# Reading mutations at an antibody interface with a BrnT family toxin

The target was a BrnT family toxin from Pseudomonadota.

Target sequence: MEIEFDSDKRDKTLTERGMDFARAGEVFAGRHFTAEDTREDYSEPRHITVGKLDGRMVVMVWTPRGEARRIISMRKANEREQARYAHRLD

Starting antibody Fv, numbered sequentially along each chain: VH: EVQLVQSGAEVKKPGSSVKVSCKASGGSFSNSARSWVRQAPGQGLEWMGGILRAFGVINYAQKFQGRVTITADESTSTAYMELSSLRSEDTAVYYCARRDTSSTTDSSLTTSWGQGTLVTVSS VL: NFMLTQPHSVSESPGKTVTISCTRSSGGKGKKYVYWYQQRPGSAPTTVIYRNKNRPSGVPDRFSGSIDSSSNSASLTISGLKTEDEADYYCQSFVGGLVDAVFGGGTKLTVL

A model of the two together, with the target as the first chain:
Amino acid sequence: MEIEFDSDKRDKTLTERGMDFARAGEVFAGRHFTAEDTREDYSEPRHITVGKLDGRMVVMVWTPRGEARRIISMRKANEREQARYAHRLD
Amino acid sequence: EVQLVQSGAEVKKPGSSVKVSCKASGGSFSNSARSWVRQAPGQGLEWMGGILRAFGVINYAQKFQGRVTITADESTSTAYMELSSLRSEDTAVYYCARRDTSSTTDSSLTTSWGQGTLVTVSS
Amino acid sequence: NFMLTQPHSVSESPGKTVTISCTRSSGGKGKKYVYWYQQRPGSAPTTVIYRNKNRPSGVPDRFSGSIDSSSNSASLTISGLKTEDEADYYCQSFVGGLVDAVFGGGTKLTVL
Repeated sequence: MEIEFDSDKRDKTLTERGMDFARAGEVFAGRHFTAEDTREDYSEPRHITVGKLDGRMVVMVWTPRGEARRIISMRKANEREQARYAHRLD
Repeated sequence: EVQLVQSGAEVKKPGSSVKVSCKASGGSFSNSARSWVRQAPGQGLEWMGGILRAFGVINYAQKFQGRVTITADESTSTAYMELSSLRSEDTAVYYCARRDTSSTTDSSLTTSWGQGTLVTVSS
Repeated sequence: NFMLTQPHSVSESPGKTVTISCTRSSGGKGKKYVYWYQQRPGSAPTTVIYRNKNRPSGVPDRFSGSIDSSSNSASLTISGLKTEDEADYYCQSFVGGLVDAVFGGGTKLTVL
């Protein structure tokens, strides 16, 4: 699986949150679950994935690019999400 | 392709409850959205509620809030809809629907529908 | 939340083209995907268009979907109309959550 991203946005997210879009493949390789984001027409399909990076629960938004996945955002799960989803990621 | 099989037709009295089941054969349960949609005789499709189990999301249409409960059993890939305090206007065909949410290709992101369950509410 | 409005019925002759409109009520925010379903008498609905204009495998290319942002509407167009196309057609959108849907009132297509 190939990972894509906007390099400026990746650098900002890494600096501000300690989250590296380039490591999204590790999240997809572990236990995770995904839903299509149908809340709006973003002019492209968008997906929300919950998984783990370095043992921490993360939430990613991404869009397909052929066989690649373009990462739009990555953040730590909040306390409510962690409590709700922990058992699905064991 | 995923097939959805619903429980059989039911005849109910006003004031009672009904619980309709919907079992999916094949496909991922954890990465699917399940919905319940009803159709009164000669009427259109009406969304009642849905569940996306992986995300812990359960929502109901305002019209049914307080009367409808949607649950799921992941081990059997079965969703349930229970409608309480039945009235004659609840007579309808009840459909379940499933949409796969995990595919990275557009061609697999279509809705599957169950065969429908007729619920008749009469004295 | 918003409503989707469809004409109650449309009719057209075999071989011709018909267009079924789906108009979102005012006050809705953002762009919303539109899905189209066909329902033949006595049968469950089936998908003919997803995410505005995409056809599932097995749906003939004479079915097409479009959107018009200026009129806040979507359309299902069926060209080369066949008698087997006689059915009820519903548009659907998601209104704000990951599962929350709204359906149009449905359009009965008669092929004369």

All structures and binding outcomes here were predictions, with no affinity measurements behind them.

## 1. Heavy F55 and light L98

The first candidate changed heavy F to K at position 55 and light L to I at position 98. The phenylalanine had nestled among target F33, T34, A35, I48, V50 and Y85, and the leucine against target R39. The pair was computed to be strongly unfavorable relative to the start. No reliable pose emerged, plausibly because a charged lysine suited that largely hydrophobic pocket poorly.

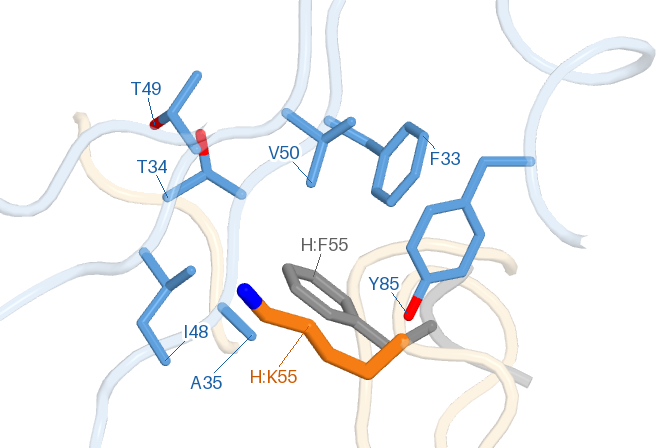
Heavy F to K at position 55, overlaid on the earlier pose, with the old side chain gray, the new one orange and target residues including F33, I48 and Y85 blue. Only one of the repeated predictions is pictured each time, with dashes for its possible hydrogen bonds; the text goes by what most predictions agree on, which may be fewer bonds.

## 2. Heavy A54 and light G97

Heavy A to M at position 54 came with light G to E at position 97. The alanine had touched target F33, while the glycine grazed target T38 and R39. The computed effect was neutral, so the starting design stayed. Methionine added packing and a backbone hydrogen bond with target R88, to no evident benefit, and glutamate remained peripheral.

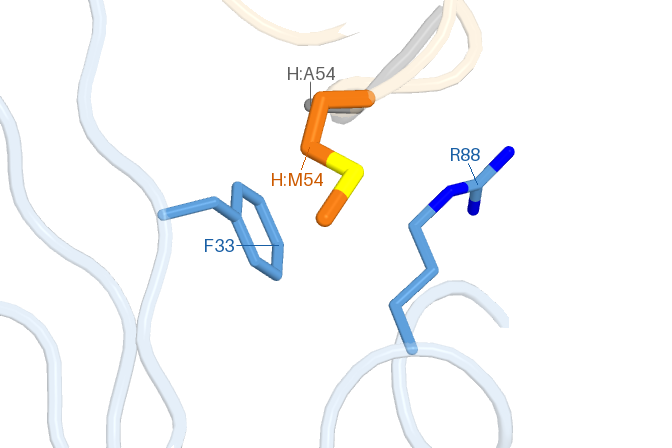
Heavy A to M at position 54, beside target F33 and R88.

## 3. Heavy G56 and T105

This candidate changed heavy G to D at position 56 and heavy T to K at position 105. The glycine had brushed target R84 and Y85; the threonine had no lasting partner. These mutations were computed to be favorable and entered the best design so far. Heavy D56 formed a backbone hydrogen bond to target R84, heavy K105 stayed free, and heavy T104 reached target P64. An acid may have suited this arginine-bearing helix, though neither mutation was tested alone.

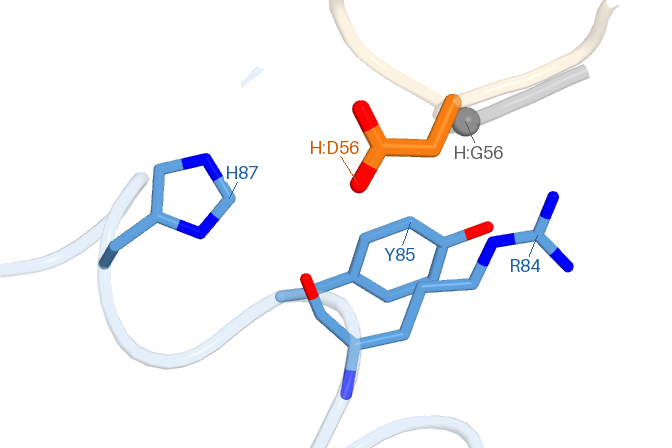
Heavy G to D at position 56, with target R84, Y85 and H87.

## 4. Heavy T104 and light K31

Next came heavy T to P at position 104 and light K to S at position 31. The threonine had rested on target W62 and P64, and the lysine had held target D41 through packing and a backbone hydrogen bond. The result was computed to be unfavorable. The pose shifted: proline only skimmed target R69, serine met target T38, and heavy F55 lost its bond to target Y85. The new contacts apparently could not replace the old.

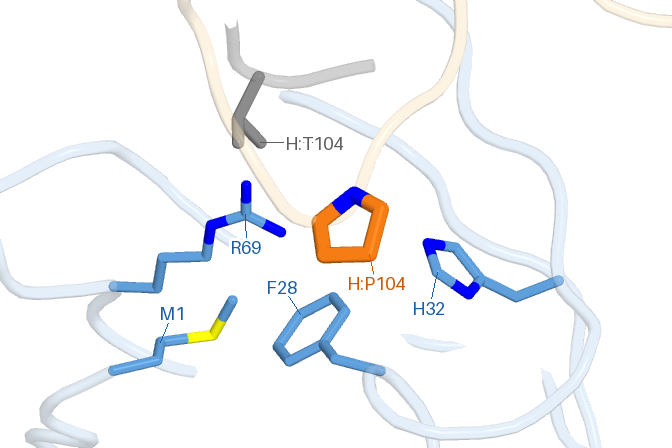
Heavy T to P at position 104, with target H32 and R69 and the old binder overlaid on the new pose.

## 5. Heavy A54 and T101

Heavy A to S at position 54 accompanied heavy T to S at position 101. The alanine had contacted target F33; the threonine had touched target A35 and paired backbones with target E36. The candidate was computed to be neutral and was not kept. Both serines preserved those contacts, which probably explained the tolerance.

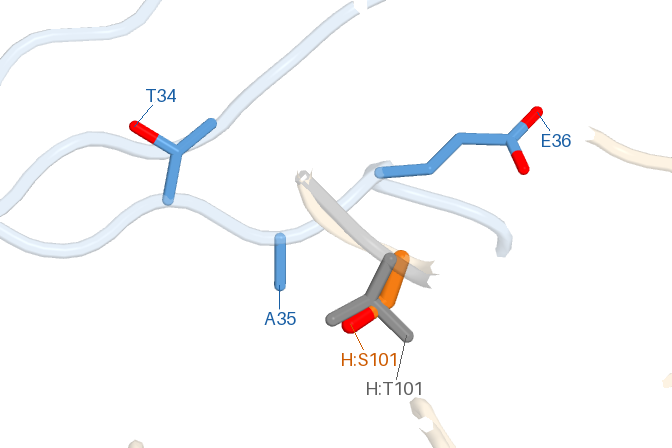
Heavy T to S at position 101, alongside target T34, A35 and E36.

## 6. Heavy D56, light Y33 and light F94

The mutations were heavy D to T at position 56, light Y to F at position 33 and light F to G at position 94. The aspartate had bonded to target R84, and the phenylalanine had covered target T38. The tyrosine had lain against target E40 and D41, hydrogen bonding to the target E44 backbone. Together they were computed to be unfavorable. Heavy T56 and light F33 offered packing without those bonds, and glycine left target T38, so several losses could have contributed.

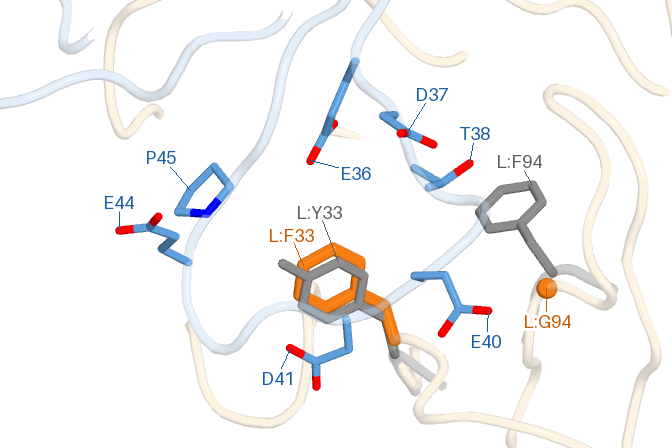
Light Y to F at position 33 and F to G at position 94, near target T38, D41 and E44.

## 7. Light K31, Y33 and G97

The light chain received K to I at position 31, Y to F at position 33 and G to S at position 97. Lysine and tyrosine had gripped the target loop around D41, while glycine lay loosely by target T38 and R39. This combination was computed to be unfavorable. Isoleucine disengaged, phenylalanine moved to target E36 and T38, and serine bonded to target T38. Light R24 gained a salt bridge to target D41, but lost hydrogen bonds along the loop likely mattered more.

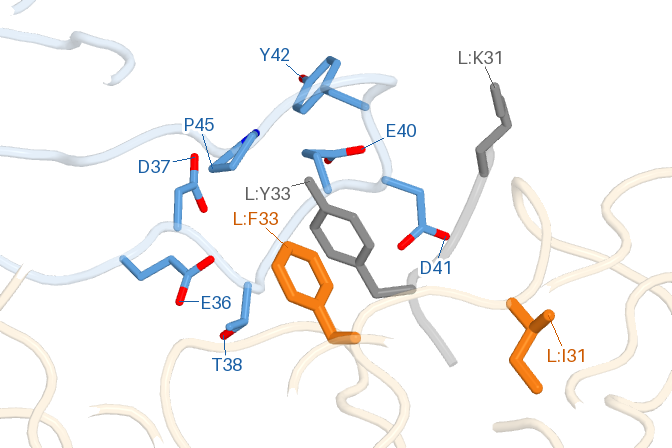
Light Y to F at position 33 and K to I at position 31, with target E36, T38 and D41.

## 8. Heavy F55 and light Y33

Heavy F to N at position 55 was paired with light Y to V at position 33. The rings had occupied, respectively, the pocket by target I48 and the loop around target D41. The computed outcome was strongly unfavorable. The complex could not be placed reliably, perhaps because two separate patches lost aromatic packing at once.

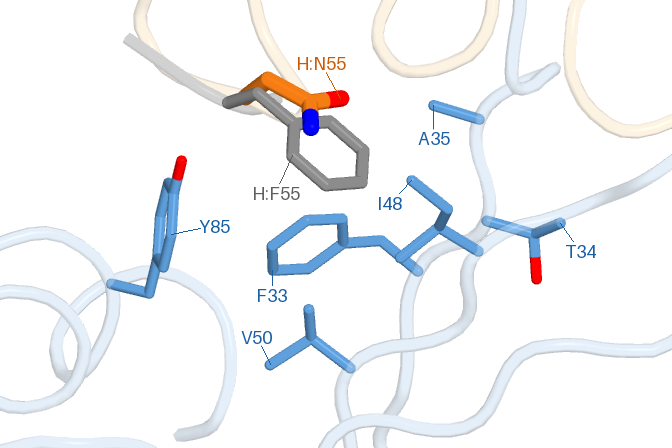
Heavy F to N at position 55, with target F33, I48, V50 and Y85.

## 9. Heavy F55 and light Y35

Here heavy F to V at position 55 joined light Y to F at position 35. The phenylalanine had filled its pocket, whereas the tyrosine only grazed target E36 and T38. The pair was computed to be strongly unfavorable. With no dependable pose, the cause remained an inference: valine, although hydrophobic, was probably too small for the pocket.

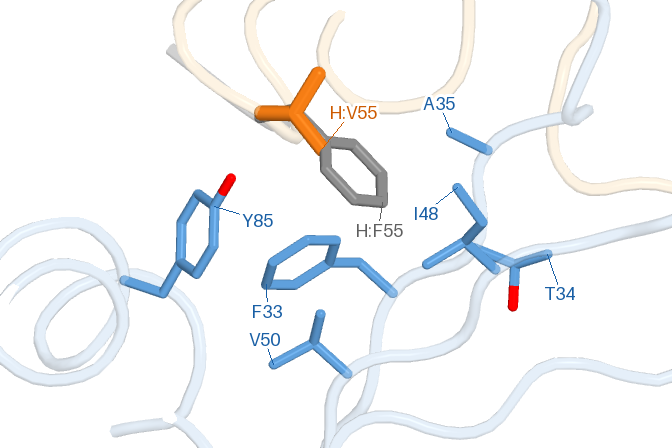
Heavy F to V at position 55, with target F33, I48, V50 and Y85.

## 10. Light R51 and F94

This candidate carried light R to Y at position 51 and light F to W at position 94. The arginine had formed a salt bridge with target E36 and touched target P45; the phenylalanine had contacted target T38. The change was computed to be unfavorable. Both packing contacts survived, but tyrosine gave target E36 a neutral hydrogen bond, possibly a poor exchange for a complementary charge.

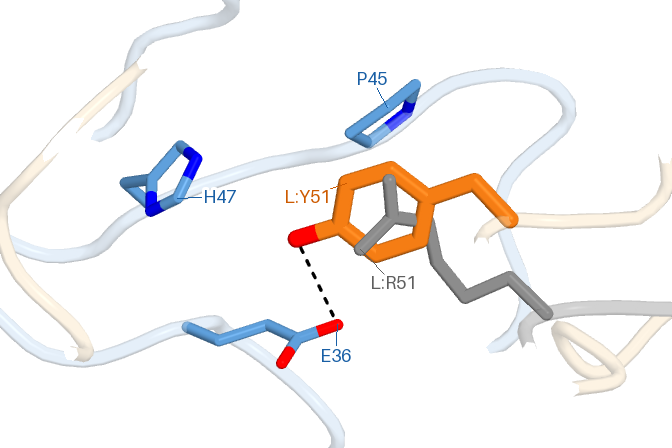
Light R to Y at position 51, near target E36, P45 and H47.

## 11. Heavy S102 and light Y33

Heavy S to T at position 102 came with light Y to K at position 33. The serine had met target T34, and the tyrosine target E40, D41 and E44. These mutations were computed to be unfavorable. Threonine kept its contact, while lysine formed a salt bridge with target D41 and bonded to the target Y42 backbone. Light N52 lost its bond to target D41, suggesting that the new charge displaced an existing partner.

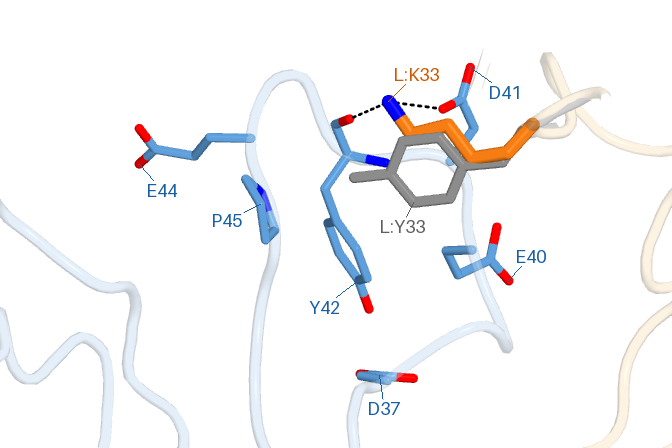
Light Y to K at position 33, beside target D41, Y42 and E44.

## 12. Heavy R53 and T101

The heavy chain took R to H at position 53 and T to S at position 101. The arginine had no stable contact in the best design so far, and the threonine lay along target A35 and E36. The candidate was computed to be favorable and was carried forward. Histidine packed against and hydrogen bonded to target R88, serine reached target H47, and heavy N31 and L52 engaged target T34 and A35, respectively. Removing a positive charge near target R88 plausibly helped, though the serine could also have contributed.

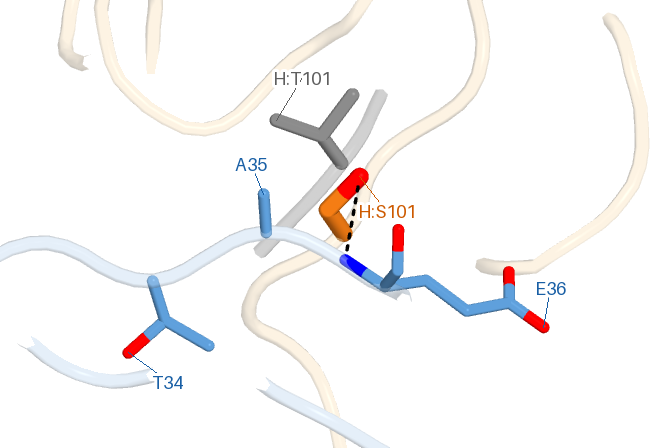
Heavy T to S at position 101, with target T34, A35 and E36.

## 13. Heavy N31, heavy T104 and light Y33

This candidate combined heavy N to E at position 31, heavy T to P at position 104 and light Y to F at position 33. The asparagine had contacted target F33 and T34, the threonine target W62, and the tyrosine target E40, D41 and E44. The set was computed to be favorable and was kept.

Glutamate retained the bond to the target T34 backbone, proline settled on target P64, and light L98 gained a backbone bond to target T38. Phenylalanine held only target D41. The proline and phenylalanine had both appeared in unfavorable candidates, so their value may have depended on the accompanying mutations.

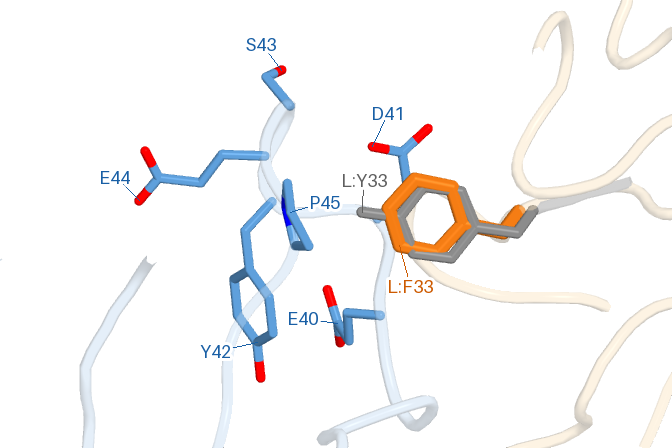
Light Y to F at position 33, near target E40, D41 and E44.

## 14. Heavy S102 and light N52

Heavy S to N at position 102 accompanied light N to R at position 52. The serine had skimmed target T34, and the light asparagine had hydrogen bonded to target D41. The outcome was computed to be unfavorable. Heavy N102 sat more firmly on target T34 and light R52 formed a salt bridge with target D41, so the contacts did not explain the decline.

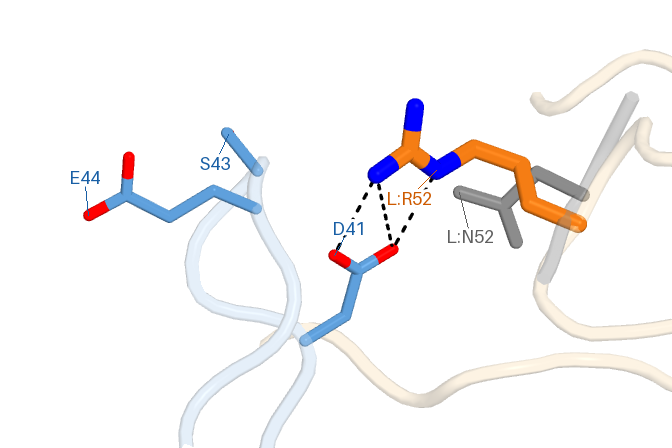
Light N to R at position 52, with target D41, S43 and E44.

## 15. Heavy K105 and light G97

The mutations were heavy K to F at position 105 and light G to L at position 97. By now the lysine had a salt bridge with target E67, while the glycine brushed target T38 and R39. They were computed to be strongly unfavorable. Phenylalanine lay against target G66 and E67, leucine met target D37 and R39, and light L98 lost target R39. Losing a charge pair and pressing hydrophobic groups onto charged surfaces were both plausible costs.

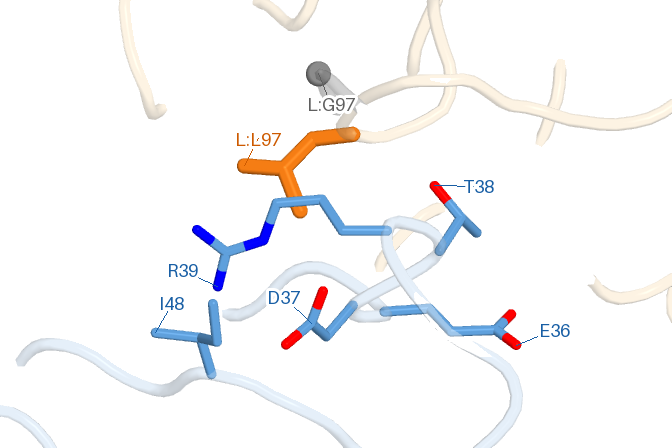
Light G to L at position 97, near target D37, T38 and R39, with the old binder overlaid on the new pose.

## 16. Heavy S101 and P104

Heavy S to I at position 101 was tried with heavy P to G at position 104. The serine had lain along target A35 and E36, and the proline on target P64. The computed effect was strongly unfavorable. Isoleucine kept the strand contacts, but glycine made none that lasted. A more flexible loop, or crowding by isoleucine, might have been responsible.

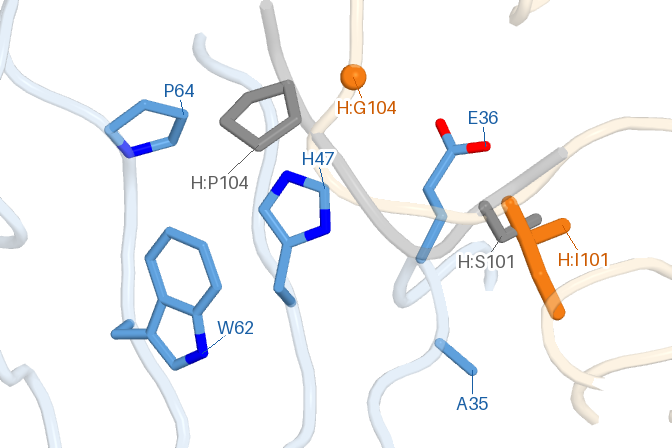
Heavy S to I at position 101 and P to G at position 104, with target A35, E36, W62 and P64.

## 17. Heavy S101 and light F33

This candidate changed heavy S to T at position 101 and light F to Y at position 33. The serine had contacted target A35 and E36, and the phenylalanine target D41. It was computed to be unfavorable. Tyrosine recovered the bond to the target E44 backbone and threonine added one to target T34, but heavy R99 lost its salt bridge with target E36, which may have outweighed both.

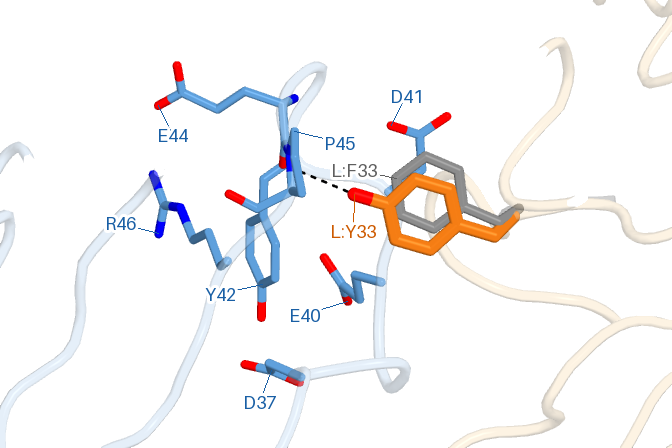
Light F to Y at position 33, beside target E40, D41 and E44.

## 18. Heavy A33 and light F33

Heavy A to V at position 33 came with light F to Y at position 33. The alanine had no persistent target partner, and the phenylalanine touched target D41. The pair was computed to be favorable and was retained. Tyrosine again bonded to the target E44 backbone, this time with the heavy R99 salt bridge intact, although light L98 lost its bond to target T38. Valine did not engage the target, so any contribution was presumably indirect.

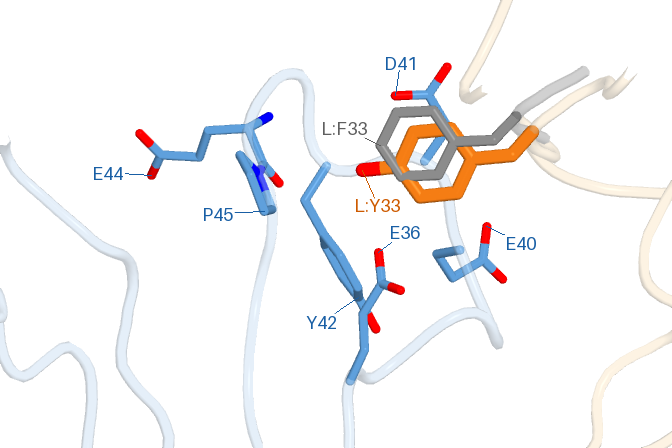
Light F to Y at position 33, with target E36, D41 and E44.

## The resulting design and the target's preferences

Candidate 18 was the best overall, computed to be far more favorable than the start. It carried heavy E31, V33, H53, D56, S101, P104 and K105, with the light chain back at its original sequence.

Final sequence: VH: EVQLVQSGAEVKKPGSSVKVSCKASGGSFSESVRSWVRQAPGQGLEWMGGILHAFDVINYAQKFQGRVTITADESTSTAYMELSSLRSEDTAVYYCARRDSSSPKDSSLTTSWGQGTLVTVSS VL: NFMLTQPHSVSESPGKTVTISCTRSSGGKGKKYVYWYQQRPGSAPTTVIYRNKNRPSGVPDRFSGSIDSSSNSASLTISGLKTEDEADYYCQSFVGGLVDAVFGGGTKLTVL

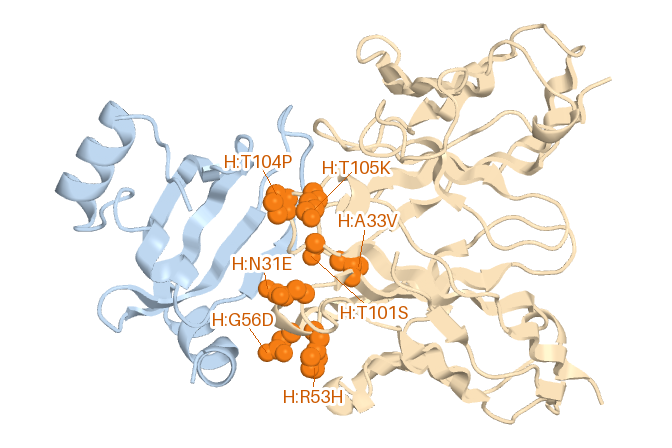
The whole final complex, with the target pale blue, the binder pale orange and side chains that differ from the start as orange spheres.

Above all, the predictions favored phenylalanine at heavy position 55, in the pocket lined by target F33, I48, V50 and Y85. Every candidate that replaced it lost a reliable pose, although each carried a second mutation. Nearby, they favored histidine at heavy position 53 and an acid at heavy position 56, facing target R84 and R88.

Along the target strand, the preferred arrangement had a small serine at heavy position 101 pairing backbones with target E36, and heavy R99 supplying the countercharge. Heavy P104 rested on target W62 and P64, followed by a lysine at heavy position 105. The target loop from T38 to P45 was best served by the original light residues: basic K31, K32 and R51, hydrogen-bonding Y33 and N52, and hydrophobic F94 and L98.

The predictions disfavored candidates that cut packing residues down to glycine, put hydrophobic bulk against charged loops, or traded established hydrogen bonds for new salt bridges to target D41. Because mutations always came in groups, these preferences applied most securely to the combinations tried.